# Tuning a nanobody against a Methanosarcina cell surface protein

The target is a cell surface protein from Methanosarcina, possibly a single domain of it.

Target sequence: MGDSDTRNRKYPFGDNGTEIEASGTVTKPENGFVNVDGAEYFWLTGSYTGNSSSVTINVLGYADENDNGDVIRTMTLGTGATSGKMIVEGGLPFVKIEGFNGDTVNPATLKVVLNIVR

The site is mostly strand surface. One stretch runs from E21 through S23 to T27, and nearby strands present N58, L60, V71, E98 and F100. Loops around N68 and G102–T104 complete it.

The binder is a 124-residue nanobody, numbered sequentially along its chain rather than by an antibody scheme.

Starting sequence: QVQLQESGGGLVQAGGSLRLSCTVSGRTRSTRDMGWFRQAAGKGREFVAAMYLPTGITYHTDSVKGRFTISKDSAKNTMYLQMNSLKPEDTAVYYCAHRSRDGTLRKEESVSNWGQGTQVTVSS

All structures and binding effects here are computed, not measured, and may be mistaken. Each round mutates the reference, meaning the best design so far.

## Round 1: R99N, D102Q, T104S

These CDR3 mutations are predicted to bind far worse. In the starting design, R99 hydrogen-bonds to target T25, while D102 and T104 bond to the target backbone at T27 and S23. The variant has no reliable pose, perhaps because so much of this network changes at once.

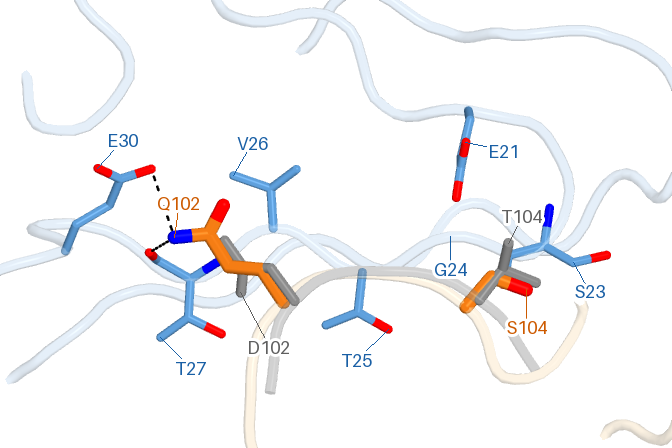
D102Q and T104S beside target E21 and S23–T27, with old side chains gray, new ones orange and target residues blue. The close-ups each come from a single predicted structure, whose polar contacts are dashed; the text follows the consensus of the predictions, so the two can differ.

## Round 2: R32E

R32E, in CDR1, is predicted to strengthen binding and becomes the reference. The contacts do not readily explain this: arginine forms a salt bridge with target E98, whereas glutamate makes no stable contact. The benefit may be indirect, since binder R29, T31 and R99 gain packing against target N68, L60 and T25, respectively.

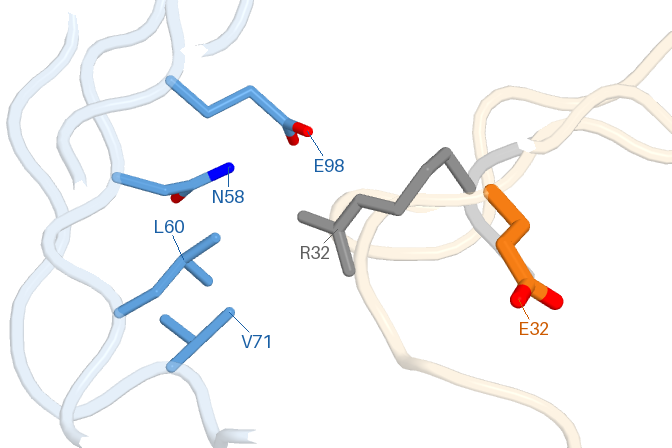
R32E with target N58, L60, V71 and E98.

## Round 3: R29A, Y52W, Y59R

This combination is expected to reduce affinity sharply. It alters R29's contact with target N68, Y59's with target S23, and CDR2's Y52, which hydrogen-bonds to target N58 and E98 and rests on F100. Tryptophan lacks tyrosine's hydroxyl, but without a dependable pose no single cause stands out.

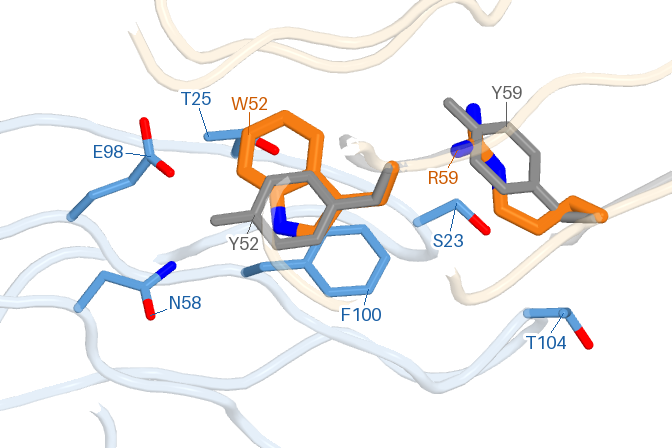
Y52W and Y59R, overlaid on the earlier pose, near target S23, N58, E98 and F100.

## Round 4: Y52V, T55H

The CDR2 pair Y52V and T55H is computed to be strongly unfavorable. Valine still touches target F100 but loses tyrosine's hydrogen bonds to N58 and E98. Histidine bonds to target N58, where T55 only grazed T56, and binder T31 picks up E98. These substitutes apparently fail to make up for the tyrosine.

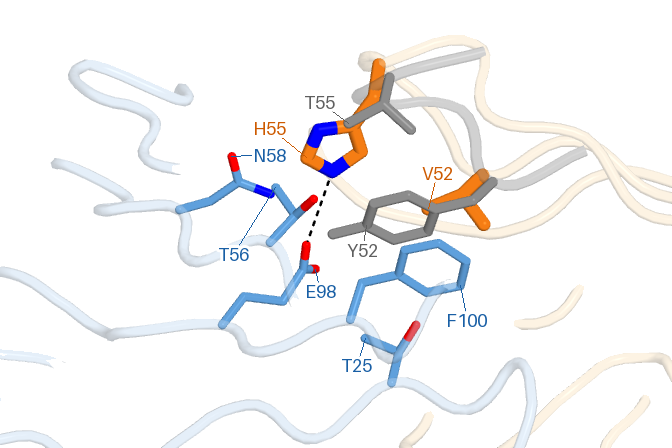
Y52V and T55H with target T56, N58, E98 and F100.

## Round 5: R29Y, E32D, D102R

With these mutations, the nanobody is predicted to bind much more weakly, and its placement is uncertain. E32 has no steady partner to lose, but R29 lies against target N68 and D102 holds the backbone of target T27. Their effects cannot be separated.

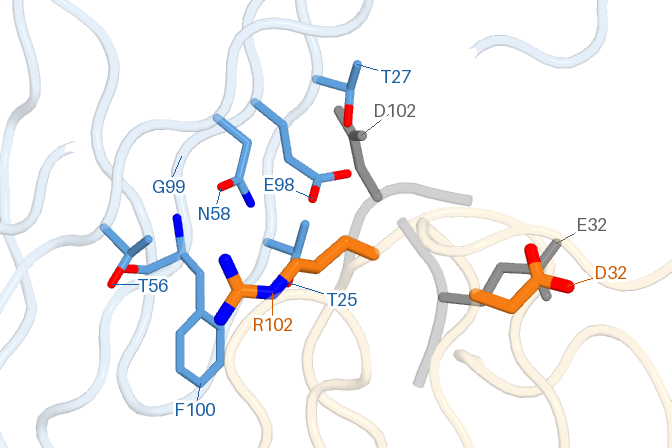
D102R and E32D, overlaid on the earlier pose, with target T25, T27, N58 and E98.

## Round 6: Y59L

Y59L alone is predicted to weaken binding. Leucine still packs against target S23, but binder R106 trades its hydrogen bond to S23 for one to the backbone of target T104, and CDR1 contacts shift. A broad ring may cover this patch better than a branched side chain.

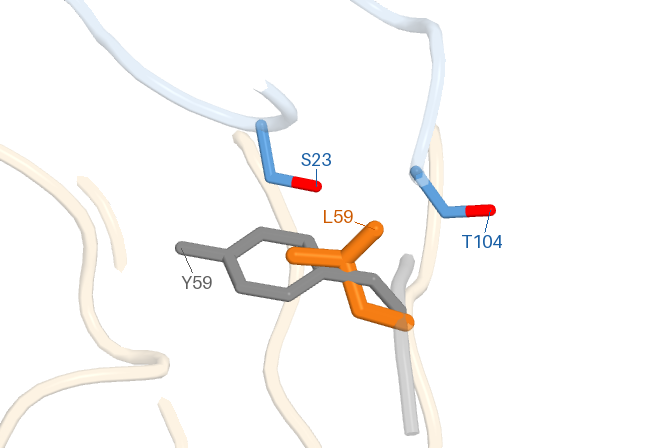
Y59L beside target S23 and T104.

## Round 7: Y59F, D102I, K107R

The trio is predicted to bind far worse, with no trustworthy pose. Y59F keeps a ring for target S23, and K107R keeps the charge that pairs with target E21. D102I is the most drastic chemically, since isoleucine's side chain cannot hydrogen-bond to target T27, but it is not tested alone.

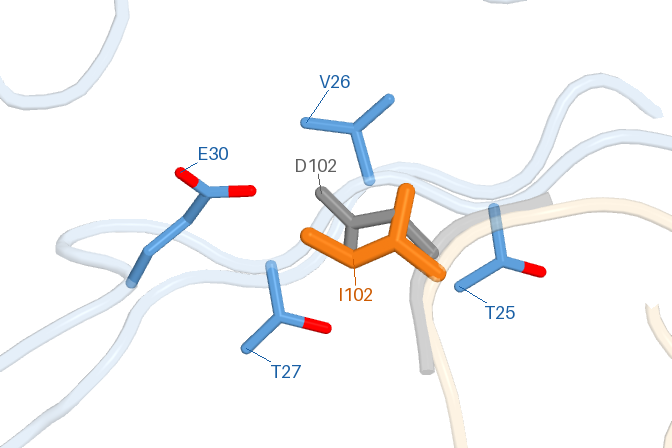
D102I beside target T25, V26, T27 and E30.

## Round 8: Y52G, I57N, T104I

Together these are expected to reduce affinity greatly, and the model cannot place the variant reliably. Glycine and asparagine strip away hydrophobic surface that meets target F100. Isoleucine removes the hydroxyl of binder T104, a residue that bonds to the backbone of target S23. Either loss could matter.

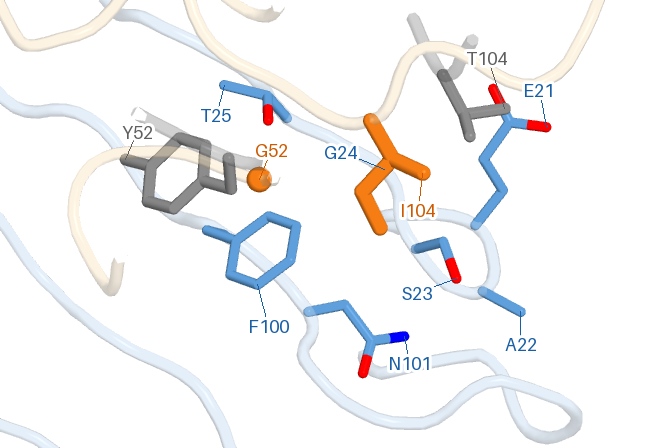
T104I and Y52G, overlaid on the earlier pose, near target E21–T25 and F100.

## Round 9: D102E

D102E is computed to be unfavorable. Glutamate keeps the packing on target V26 and the backbone bond to T27, and even adds packing on T27, so the contacts show no obvious penalty. A longer, more flexible side chain may cost more to hold in place.

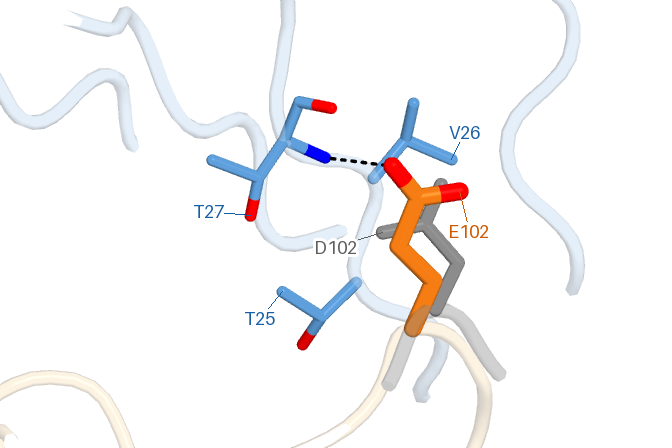
D102E against target T25, V26 and T27.

## Round 10: R27S, Y52V

This pair is predicted to bind far more weakly and yields no credible pose. Serine is probably too short to reproduce R27's contact with target N68, and valine cannot make Y52's hydrogen bonds. Every replacement of Y52 has accompanied a large predicted loss, though always alongside other mutations.

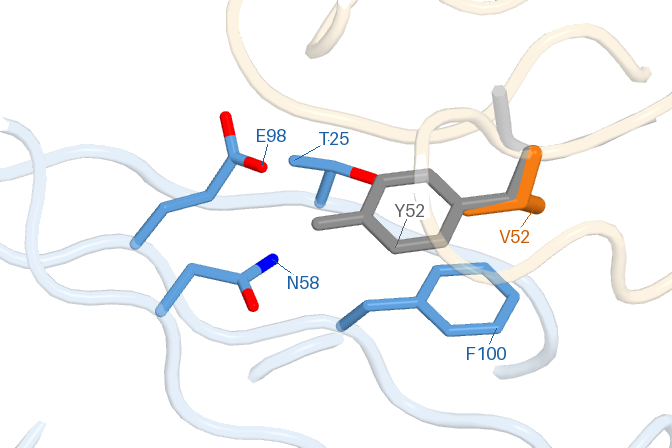
Y52V, overlaid on the earlier pose, with target T25, N58, E98 and F100.

## Round 11: P54L, I57F

P54L with I57F, both in CDR2, is expected to enhance affinity, and both are carried forward. Isoleucine touches only target F100, while phenylalanine also reaches target G102, D103 and T104. Leucine, like proline, merely brushes the surface, and binder D102 gains contacts with target T25 and T27. The ring's wider coverage is a plausible cause, although the mutations are not separated.

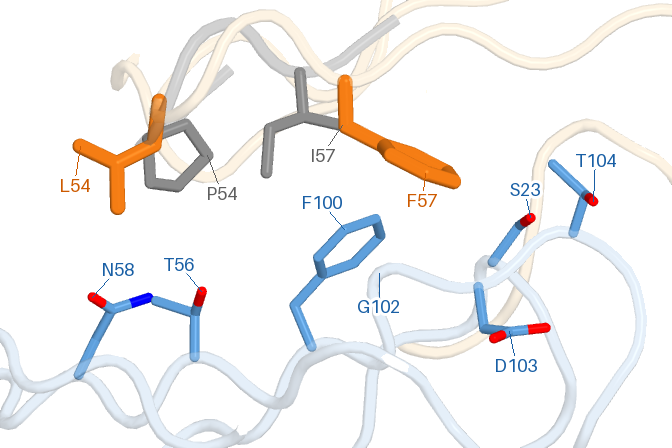
I57F and P54L with target T56, N58, F100 and G102–T104.

## Round 12: R29K, F57V, R99K

These substitutions are predicted to bind worse. Valine retreats to target F100 alone, giving up the adjacent loop. K99 loses arginine's hydrogen bond to target T25 and hardly reaches it, while K29 moves its backbone bond from target N68 to G69. Positions 57 and 99 both seem to benefit from reach.

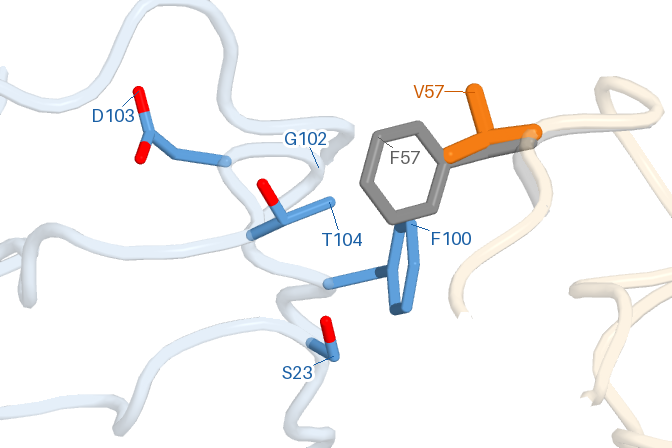
F57V near target S23, F100 and G102–T104.

## Round 13: Y59W, D102S, S110G

This set is predicted to bind more tightly and becomes the reference. Tryptophan spans target S23 and F100, where the tyrosine in the preceding reference meets only S23. Serine sheds aspartate's packing but keeps the hydrogen bond to the backbone of target T27. Position 110 has no steady contact either way. The larger ring may help, but the credit belongs to the set.

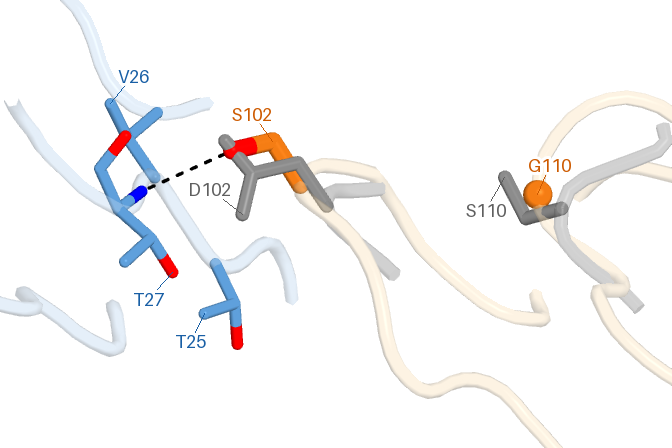
D102S and S110G, with target T25, V26 and T27.

## Round 14: R29Y, T104I

R29Y with T104I is computed to be highly unfavorable, leaving no convincing pose. In the current reference, R29 touches target L60, bonds to the N68 backbone and pairs with E98. Tyrosine lacks its charge, and isoleucine lacks the hydroxyl binder T104 offers target S23, so both ends of the interface are probably disturbed.

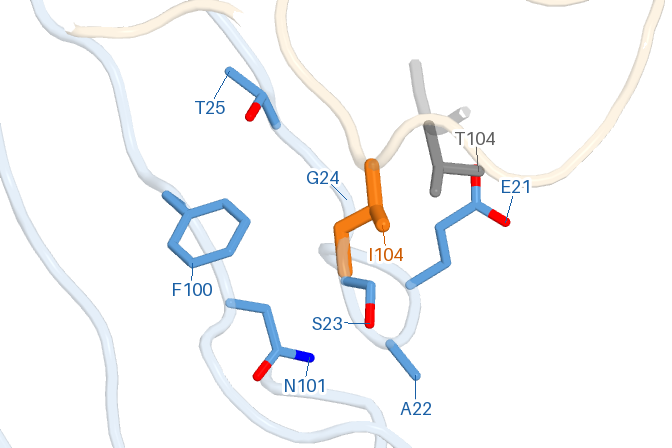
T104I, overlaid on the earlier pose, beside target E21–T25.

## Round 15: R27P, L54S, R99V

These changes are predicted to weaken binding severely, and the pose is unresolved. L54 makes only glancing contact, but R27 packs against target N68 and R99 bonds to target T25. Proline may distort CDR1, and valine cannot supply arginine's side-chain hydrogen bond.

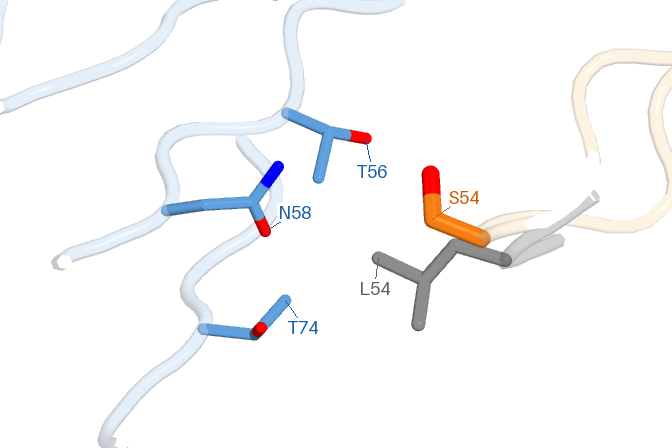
L54S, overlaid on the earlier pose, near target T56, N58 and T74.

## Round 16: S102R

S102R is predicted to bind worse. Arginine gains a salt bridge with target E30 and packs on V26, but gives up serine's bond to the T27 backbone. Together with D102E, this suggests that a short side chain bonding directly to the backbone suits the position best.

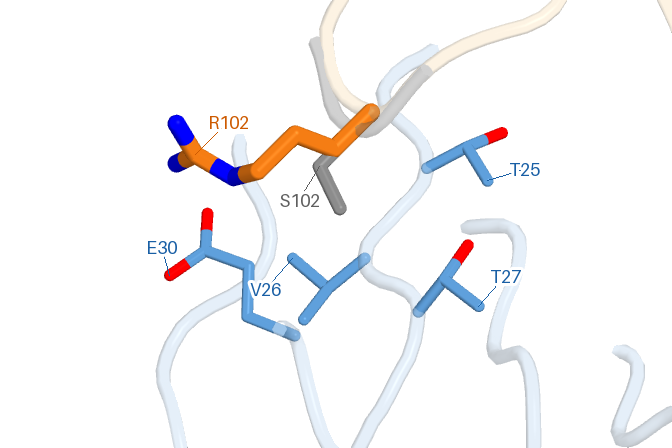
S102R with target T25–T27 and E30.

## Round 17: R29S, R106K

The pair is expected to reduce affinity. Serine loses R29's contacts with target L60, N68 and E98, and binder R27 also releases N68. Lysine keeps R106's bond to the backbone of target T104 but no longer packs on S23. Weaker anchoring of CDR1 may contribute.

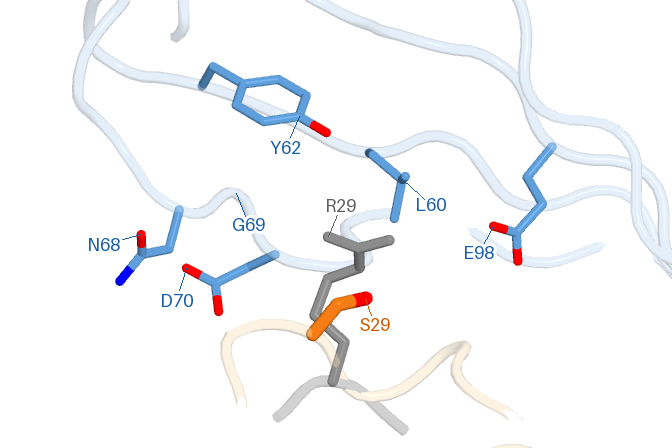
R29S near target L60, N68, D70 and E98.

## Round 18: T31N

T31N, in CDR1, is predicted to leave binding about unchanged and is not kept. Asparagine preserves threonine's hydrogen bond to target E98 and its packing on V71. Binder R29 loses its L60 contact and E98 salt bridge, so these appear dispensable here.

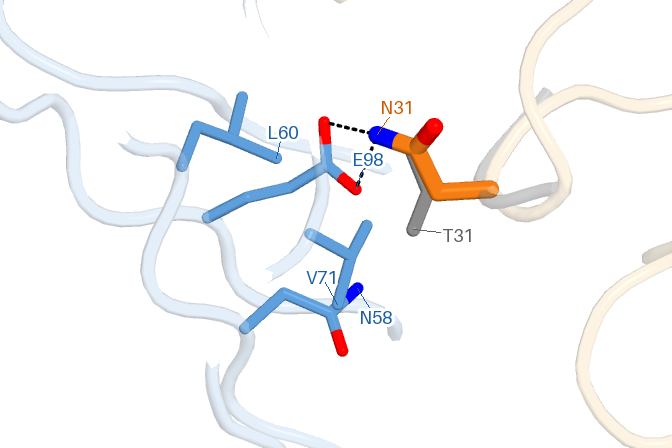
T31N with target N58, L60, V71 and E98.

## The resulting design

The best design comes from round 13 and carries R32E, P54L, I57F, Y59W, D102S and S110G. It is predicted to bind far better than the start, with a confidently modelled interface.

Final sequence: QVQLQESGGGLVQAGGSLRLSCTVSGRTRSTEDMGWFRQAAGKGREFVAAMYLLTGFTWHTDSVKGRFTISKDSAKNTMYLQMNSLKPEDTAVYYCAHRSRSGTLRKEEGVSNWGQGTQVTVSS

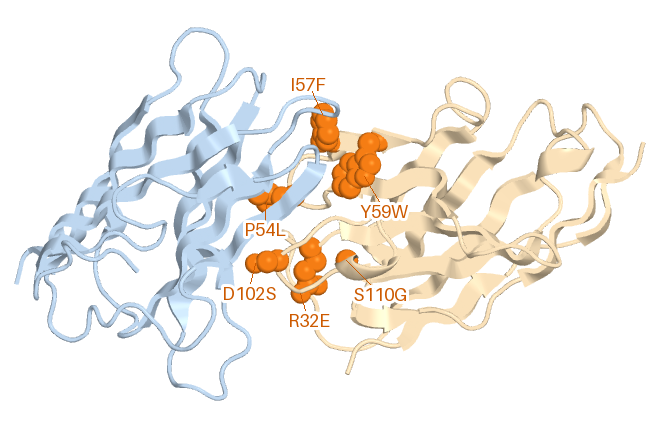
The final complex, with the target pale blue, the binder pale orange and side chains differing from the start as orange spheres.

## What this target wants

The predictions favor aromatic cover around target F100. Binder Y52 supplies a ring and a hydrogen bond to target N58, F57 extends onto the target's G102–T104 loop, and W59 bridges F100 and S23.

Along the target's E21–T27 stretch, they favor precise polar contacts from CDR3. Binder S102, G103 and T104 bond to the target backbone, R99 reaches T25, R106 packs on S23, and K107 pairs with E21. In CDR1, they favor arginines at 27 and 29 near target N68, threonine or asparagine at 31 facing E98, and glutamate over arginine at 32.

The predictions argue against long side chains at binder position 102 and leucine at 59. Replacing binder Y52, R99 or T104, or shrinking F57, also looks risky, although that evidence comes from combined mutations. An added salt bridge is no guarantee of better predicted binding.